# Side-chain replacements in a minibinder against glutaredoxin

The starting design is an 81-residue minibinder that rests two helices and a loop against its target, a glutaredoxin from Actinomycetes.

Target sequence: MVGSASKQPPRDAPPAVLVTVVESEACHFCVDAHRVLVALAVDFPLVVDSVDIRSETGRQLMARHRAVMSPLVLIDGAFFSNGRLPRRKLAKLLRQRFGTPTGVQSARSGGTHG

Starting design: QSLKEIIKKYANYDDDEAEELIEEMKIYMGGKFSDEELLEKIKKIIKNGGSKGYAKEYPEVKPEALMLLEYLIFIVKKANQ

Predicted starting complex, target first:
Amino acid sequence: MVGSASKQPPRDAPPAVLVTVVESEACHFCVDAHRVLVALAVDFPLVVDSVDIRSETGRQLMARHRAVMSPLVLIDGAFFSNGRLPRRKLAKLLRQRFGTPTGVQSARSGGTHG
Amino acid sequence: QSLKEIIKKYANYDDDEAEELIEEMKIYMGGKFSDEELLEKIKKIIKNGGSKGYAKEYPEVKPEALMLLEYLIFIVKKANQ
């Protein structure tokens, strides 16, 4: 049926974390943030929502959180960081919420090779 | 207030990530100076036109260094409110 391993969490697991990234073009910290989020998504159920800083929503979020540079990162709608994403702190938050990245994927923890 | 504590409080960083940010800024500015000296440099830059003033004084500054400087200026300003 499915050709590759699913990243869907078990039904009893906490819901996926919504990560909102208000970002701009040609933004070094934005590229870094996405690189970090891609790496963390391997182990944790993340949903990344990119918002253009020039959009109405982006402008409202930047103003609401008194952010002056991109990216602005929100976790489940709450302020997390503005500017350089603190990756170790984010990883700690995710580990506290989900524990060790086990039990949330079916047999995937052992079946990556094929 | 130390620069590290300012970064942790107003930018939501852990100790080791705040230290890394500080060291990165020192590298971009081409100097070997203490955290206290960096904080004093940032305060001086704020008084002298911020990142725009710095870019006028050092027109060869790299964009990523200027962005990090702008970020540190913002954090320090929040601490002074």
């Amino acid at each position: 049926m499915v050709g590759s391993a699913s990243k869907q969490p078990p039904r009893d697991a906490p819901p996926a974390v919504l990560v909102t990234v208000v970002e701009s073009e040609a933004c070094h910290f934005c590229v870094d943030a996405h690189r970090v989020l891609v790496a963390l998504a391997v182990d944790f159920p993340l949903v990344v929502d990119s918002v253009d800083i020039r959009s109405e929503t982006g402008r409202q979020l930047m103003a609401r959180h008194r952010a002056v540079m991109s990216p602005l990162v929100l976790i489940d709608g709450a302020f997390f960081s503005n500017g350089r994403l603190p990756r170790r702190k984010l990883a700690k938050l995710l580990r506290q919420r989900f524990g060790t990245p086990t039990g949330v994927q079916s047999a995937r923890s052992g079946g990556t090779h094929g | 207030q130390s620069l590290k504590e300012i970064i942790k409080k107003y930018a939501n960083y852990d100790d080791d990530e705040a230290e890394e940010l500080i060291e990165e800024m020192k590298i971009y500015m081409g100097g070997k100076f203490s955290d206290e000296e960096l904080l004093e440099k940032i305060k001086k830059i704020i008084k002298n036109g911020g990142s725009k003033g710095y870019a006028k004084e050092y027109p060869e500054v790299k964009p990523e260094a200027l962005m990090l400087l702008e970020y540190l200026i913002f954090i320090v300003k929040k601490a002074n409110q």

Every verdict on binding comes from a predicted interface, so structures and outcomes alike are computed rather than measured.

In the binder's loop, N12, Y13 and D14 meet the target between F80 and K89. On binder helix 2, D16, E20 and E24 form salt bridges with target arginines, while E17 hydrogen-bonds to the backbone of target R87, R88 and K89. Helix 5 lays M67, L68, Y71 and F74 across a target surface that includes H28, F29, V68 and M69.

Each candidate is made from the current lead, the best design so far, and compared with it. Replacements always name binder residues.

## D16E

Q: Does D16E weaken or strengthen binding to the target?

A: Neither; predicted binding is steady, and the lead is unchanged. The longer acid keeps the salt bridge to target R88, packs against it and also reaches target K92. Meanwhile, binder N12 and D14 stop packing against target K89, so gains and losses may cancel.

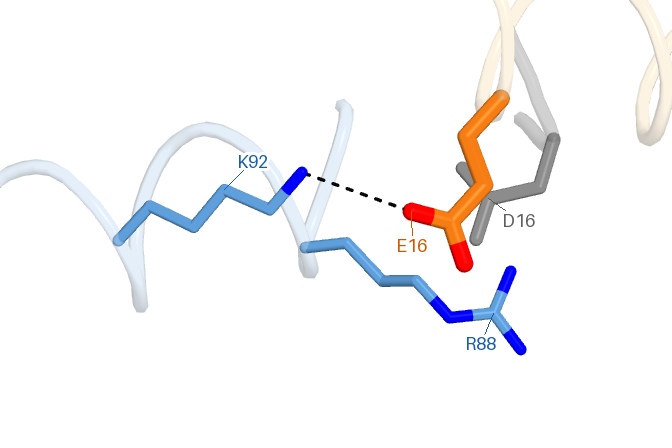
D16E beside target R88 and K92, with the old side chain gray, the new one orange and target residues blue. Each close-up shows one of several predicted models, with close polar atoms joined by dashes; the text goes by what most predictions agree on, which may be fewer bonds.

## Y13N/E17R

Q: Does the Y13N/E17R candidate bind more tightly than the current lead?

A: No; predicted binding is far weaker. Binder Y13 hydrogen-bonds to the backbone of target R84 and rests on P86, while binder E17 meets the start of a target helix. The candidate has no reliable pose, but losing a ring and bringing positive charge to this basic patch could both hurt.

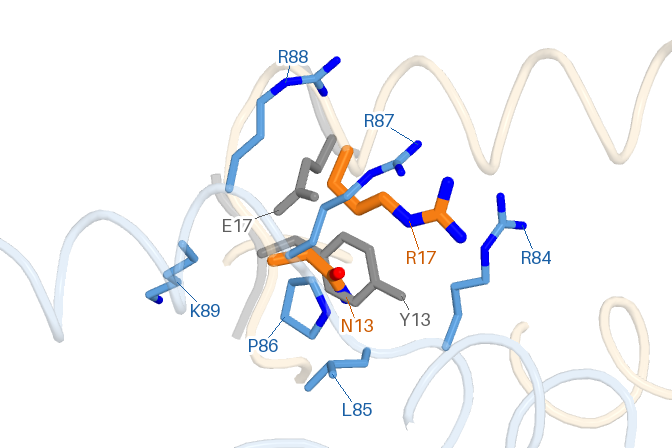
Y13N/E17R overlaid on the lead's pose, with target R84 through K89.

## E24Q/Y71H

Q: Would E24Q/Y71H be preferred over the current lead for engaging the target?

A: No, the lead is predicted to bind far better. Glutamine removes the charge that pairs binder E24 with target R84. Histidine shortens the side chain that lies against target M69, N82 and G83 and hydrogen-bonds to the N82 backbone. The new contacts are uncertain, and neither replacement can be blamed alone.

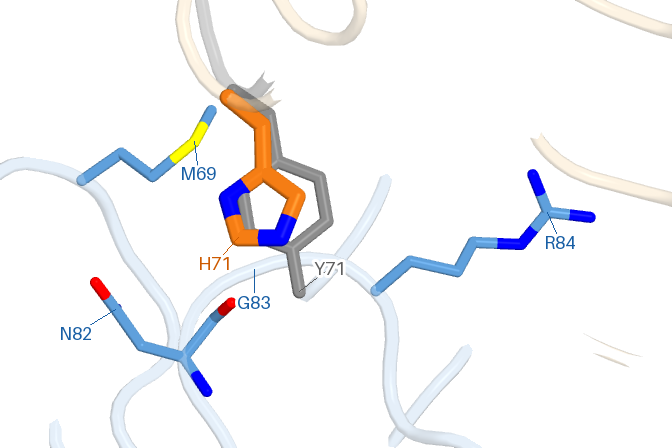
Y71H overlaid on the lead's pose, with target M69, N82, G83 and R84.

## Y71W

Q: Would Y71W be a stronger or a weaker candidate for binding the target?

A: Weaker, the prediction suggests. Tryptophan is aromatic but bulkier than tyrosine, and it lacks the hydroxyl that probably bonds to the backbone of target N82. Its placement is unresolved, though aromatic character alone seems insufficient here.

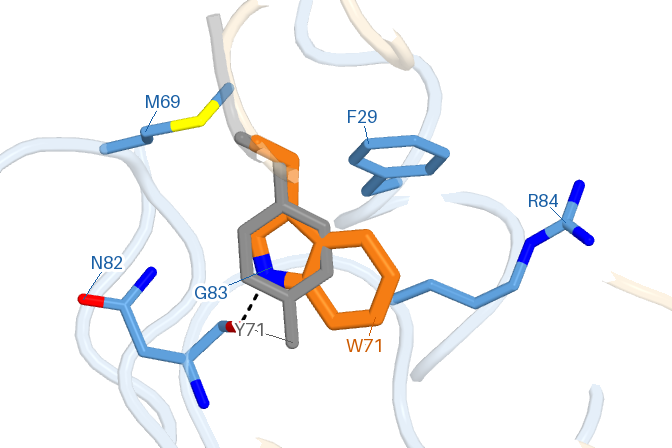
Y71W among target F29, M69, N82, G83 and R84.

## D16R

Q: Does D16R weaken or strengthen binding to the target?

A: It weakens predicted binding. Binder D16 forms a salt bridge with target R88, and arginine would put like charges together. No dependable pose confirms repulsion, but that reading fits the tolerance for glutamate at this position.

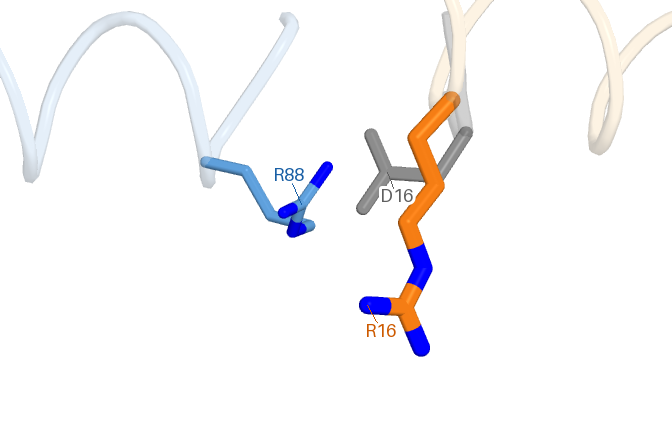
D16R beside target R88.

## Y71Q

Q: Does the Y71Q candidate bind more tightly than the current lead?

A: No; modelled binding is weaker. Glutamine can form hydrogen bonds but has no ring to lay against target M69 and G83. Although its contacts are uncertain, this result and Y71W suggest that the site favors tyrosine's combination of shape and polar tip.

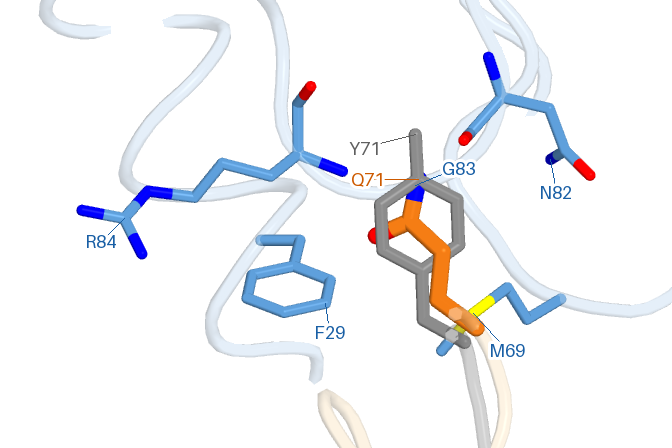
Y71Q overlaid on the lead's pose, with target F29, M69 and N82 through R84.

## D14T/Y71W

Q: Would D14T/Y71W be preferred over the current lead?

A: No, the lead is expected to bind much better. Binder D14 rests against target K89, and threonine removes its complementary charge. The drop exceeds that of Y71W alone, suggesting an added cost from D14T, though there is no trustworthy pose to show how.

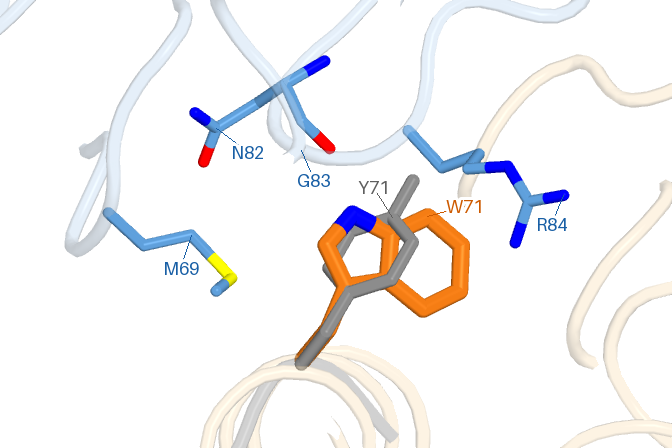
Y71W from this pair overlaid on the lead's pose, with target M69 and N82 through R84.

## N12D

Q: Would N12D make a stronger or a weaker candidate?

A: Weaker, by prediction. Binder N12 hydrogen-bonds to target K89 and the backbone of target F80. Aspartate is similar in size but lacks the amide hydrogen-bond donor, which may matter in this setting. With the new contacts unresolved, the cause stays open.

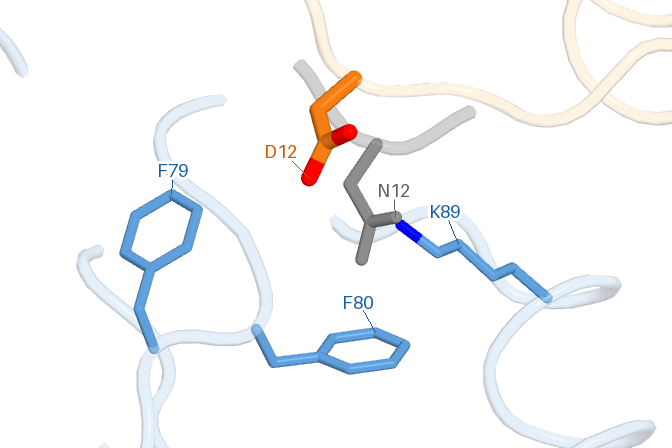
N12D near target F79, F80 and K89.

## Y13V

Q: Does Y13V weaken or strengthen binding to the target?

A: It weakens computed binding. Binder Y13 both covers target P86 and reaches the R84 backbone. Valine cannot be placed with confidence, but it is short and has no polar tip, so it probably cannot do both jobs.

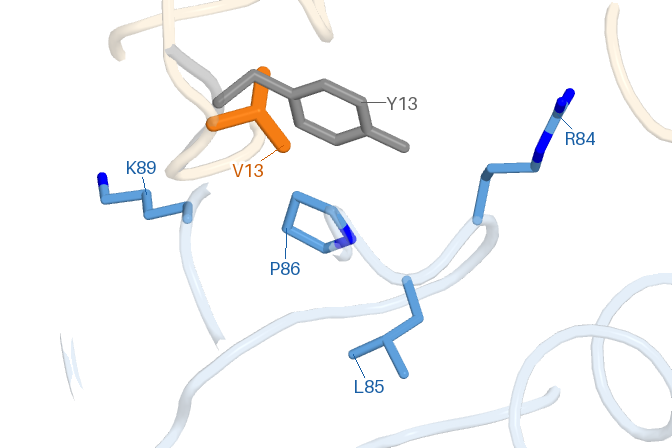
Y13V overlaid on the lead's pose, with target R84, L85, P86 and K89.

## D16M/E17Y

Q: Does the D16M/E17Y candidate bind more tightly than the current lead?

A: No; predicted binding is much weaker. Binder helix 2 loses the acid that pairs with target R88 and the acid that bonds to the target backbone from R87 to K89. No clear pose emerges, but neutral side chains plausibly suit this positive surface less well.

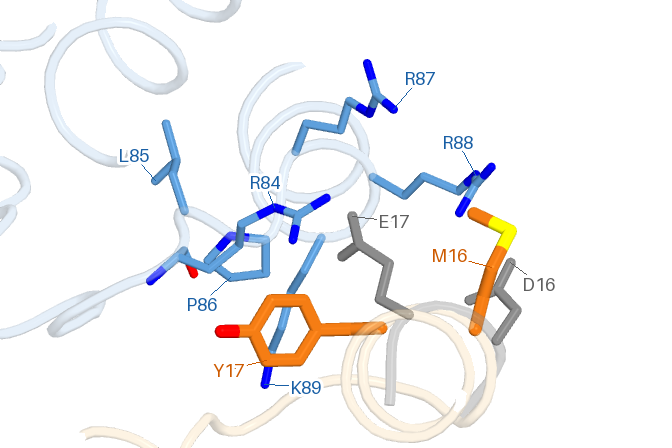
D16M/E17Y overlaid on the lead's pose, with target R84 through K89.

## E17F

Q: Would E17F be preferred over the current lead for engaging the target?

A: No, the lead binds better in the prediction. Target R87, R88 and K89 begin a helix, where exposed backbone NH groups welcome a carboxylate such as that of binder E17. Phenylalanine cannot accept those hydrogen bonds, a likely explanation even though its position is uncertain.

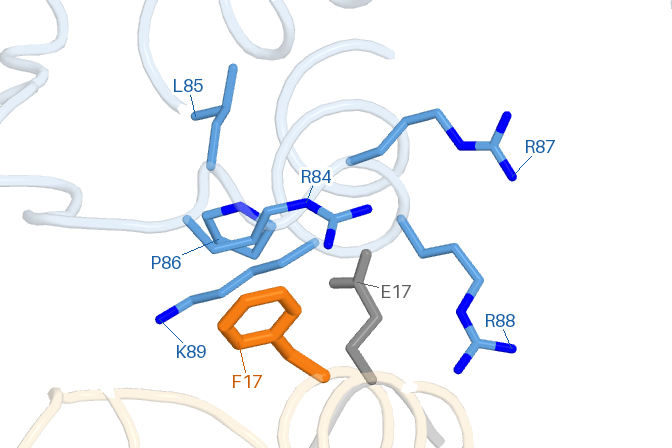
E17F beside target R84 through K89.

## A11I/Q81I

Q: Would A11I/Q81I be a stronger or a weaker candidate for binding the target?

A: Weaker, as modelled. Binder A11, in helix 1, only grazes target F80, and Q81 at the binder's end makes no lasting target contact. The candidate has no settled pose, and these contacts do not explain the loss.

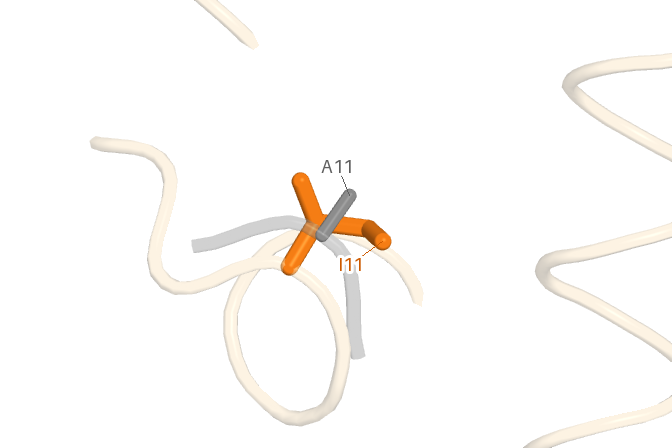
A11I overlaid on the lead's pose, with no target residue near enough to draw.

## D14G/E17T

Q: Does D14G/E17T weaken or strengthen binding to the target?

A: It is predicted to weaken it. Glycine removes the side chain resting on target K89 and may loosen the binder's loop. Threonine offers the start of the target helix neither glutamate's charge nor its reach. Either could contribute, and the new contacts are unknown.

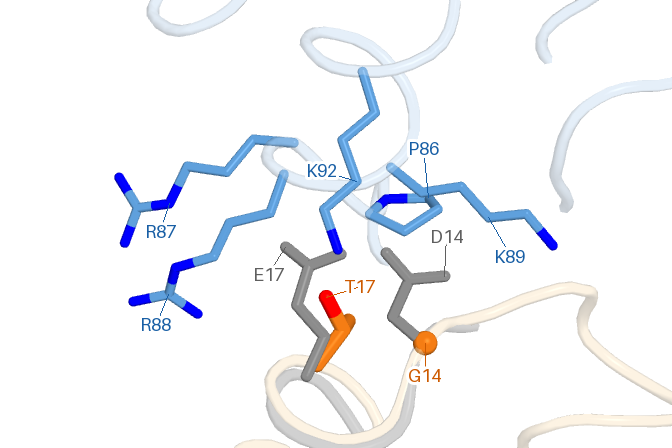
D14G/E17T overlaid on the lead's pose, with target P86 through K89 and K92.

## Y13D/L68I

Q: Does the Y13D/L68I candidate bind more tightly than the current lead?

A: No; computed binding is far weaker. Aspartate removes the ring lying on target P86, while isoleucine changes the branching of the side chain against target F29. The loss agrees with other replacements of binder Y13, but the pose is unreliable and the two effects cannot be separated.

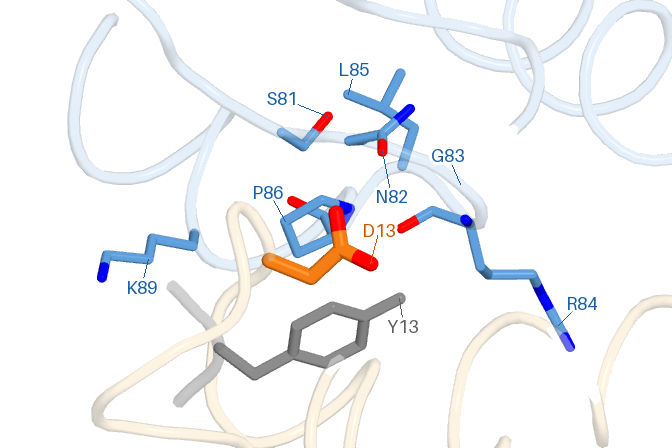
Y13D overlaid on the lead's pose, with target S81 through P86 and K89.

## N12E/E17D

Q: Would N12E/E17D be preferred over the current lead?

A: Yes, it is predicted to bind far better, and it becomes the current lead. Binder E12 packs against target F79 and keeps its own backbone's hydrogen bond to K89, giving up asparagine's other contacts with target F80 and K89. Binder D17 still rests on target P86 and R88 and bonds to the backbone of R88 and K89, though not R87.

Elsewhere, binder E20 gains a salt bridge to target R84, and binder F74 meets target M69. Binder D16 loses its bridge to target R88, and binder Y71 no longer packs against target N82. A shorter acid at position 17 may let the binder settle differently while still capping the target helix, but neither replacement can take the credit alone.

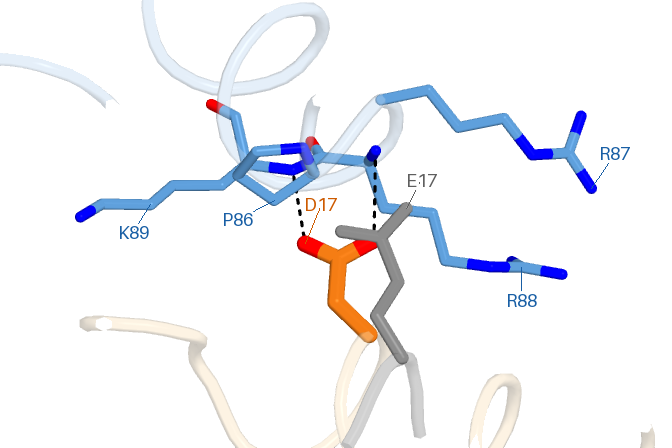
E17D beside target P86, R87, R88 and K89.

## D16R/M67R

Q: Would D16R/M67R be a stronger or a weaker candidate for binding the target?

A: Far weaker, the prediction indicates. In the lead, which now carries N12E/E17D, binder D16 pairs with target K92, and binder M67 lies against target H28 and F29. The arginines cannot be placed reliably. D16R was already unfavorable alone, and M67R may add a poorly matched positive charge near the start of another target helix.

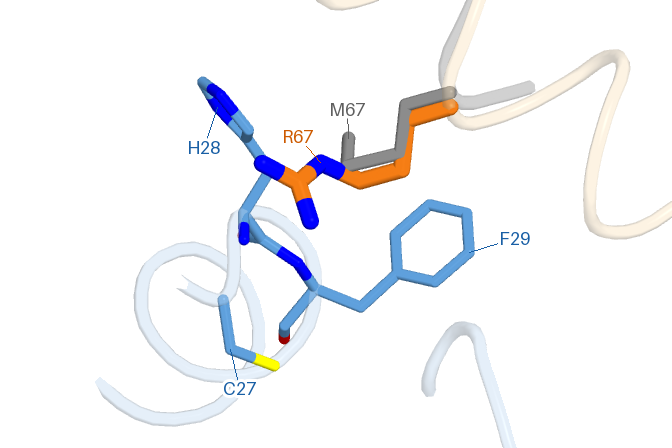
M67R overlaid on the lead's pose, with target C27, H28 and F29.

## M67E

Q: Does M67E weaken or strengthen binding to the target?

A: It strengthens predicted binding and is carried forward. Glutamate keeps methionine's packing against target H28 and F29 and adds hydrogen bonds to their backbone. These residues begin a helix, so the carboxylate probably caps exposed NH groups, much as binder D17 does. Binder E64 also gains packing against target H28, as does binder Y13 against target R84.

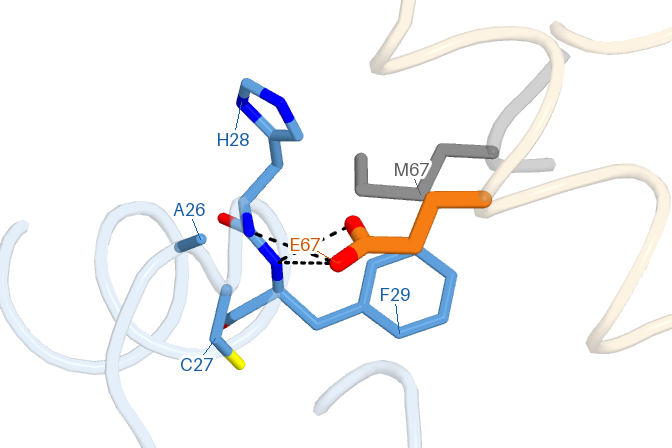
M67E beside target A26, C27, H28 and F29.

## N12E/E17D/M67E and what the target favors

The best design overall carries N12E/E17D/M67E. It has a confidently modelled interface and is predicted to bind far better than the start.

Final design: QSLKEIIKKYAEYDDDDAEELIEEMKIYMGGKFSDEELLEKIKKIIKNGGSKGYAKEYPEVKPEALELLEYLIFIVKKANQ

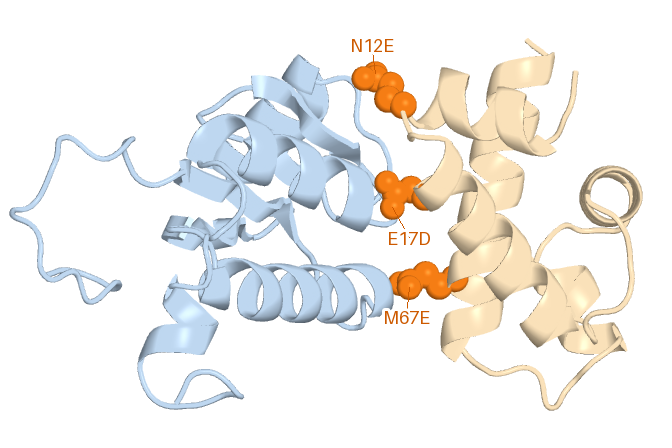
The whole final complex, with the target pale blue, the binder pale orange and side chains that differ from the start as orange spheres.

The predictions favor a carboxylate at the start of each of two target helices. In the final complex, binder D17 bonds to the backbone of target R87, R88 and K89, and binder E67 to that of target H28 and F29. Further acids at binder positions 14, 16, 20 and 24 complement the target's R84, R87, R88 and K92. At binder position 16, aspartate and glutamate appear equivalent in the starting design. Glutamate at position 12 is supported only together with D17, while aspartate there fares worse on its own.

The predictions also favor tyrosines at binder positions 13 and 71, each combining ring packing with a hydrogen bond to the target backbone. Binder L68 and F74 supply hydrophobic contact with target F29 and V68, though neither is varied alone. The changes to avoid, by these predictions, are replacing either tyrosine, removing the acid at position 17, and turning arginines toward the target's basic patch.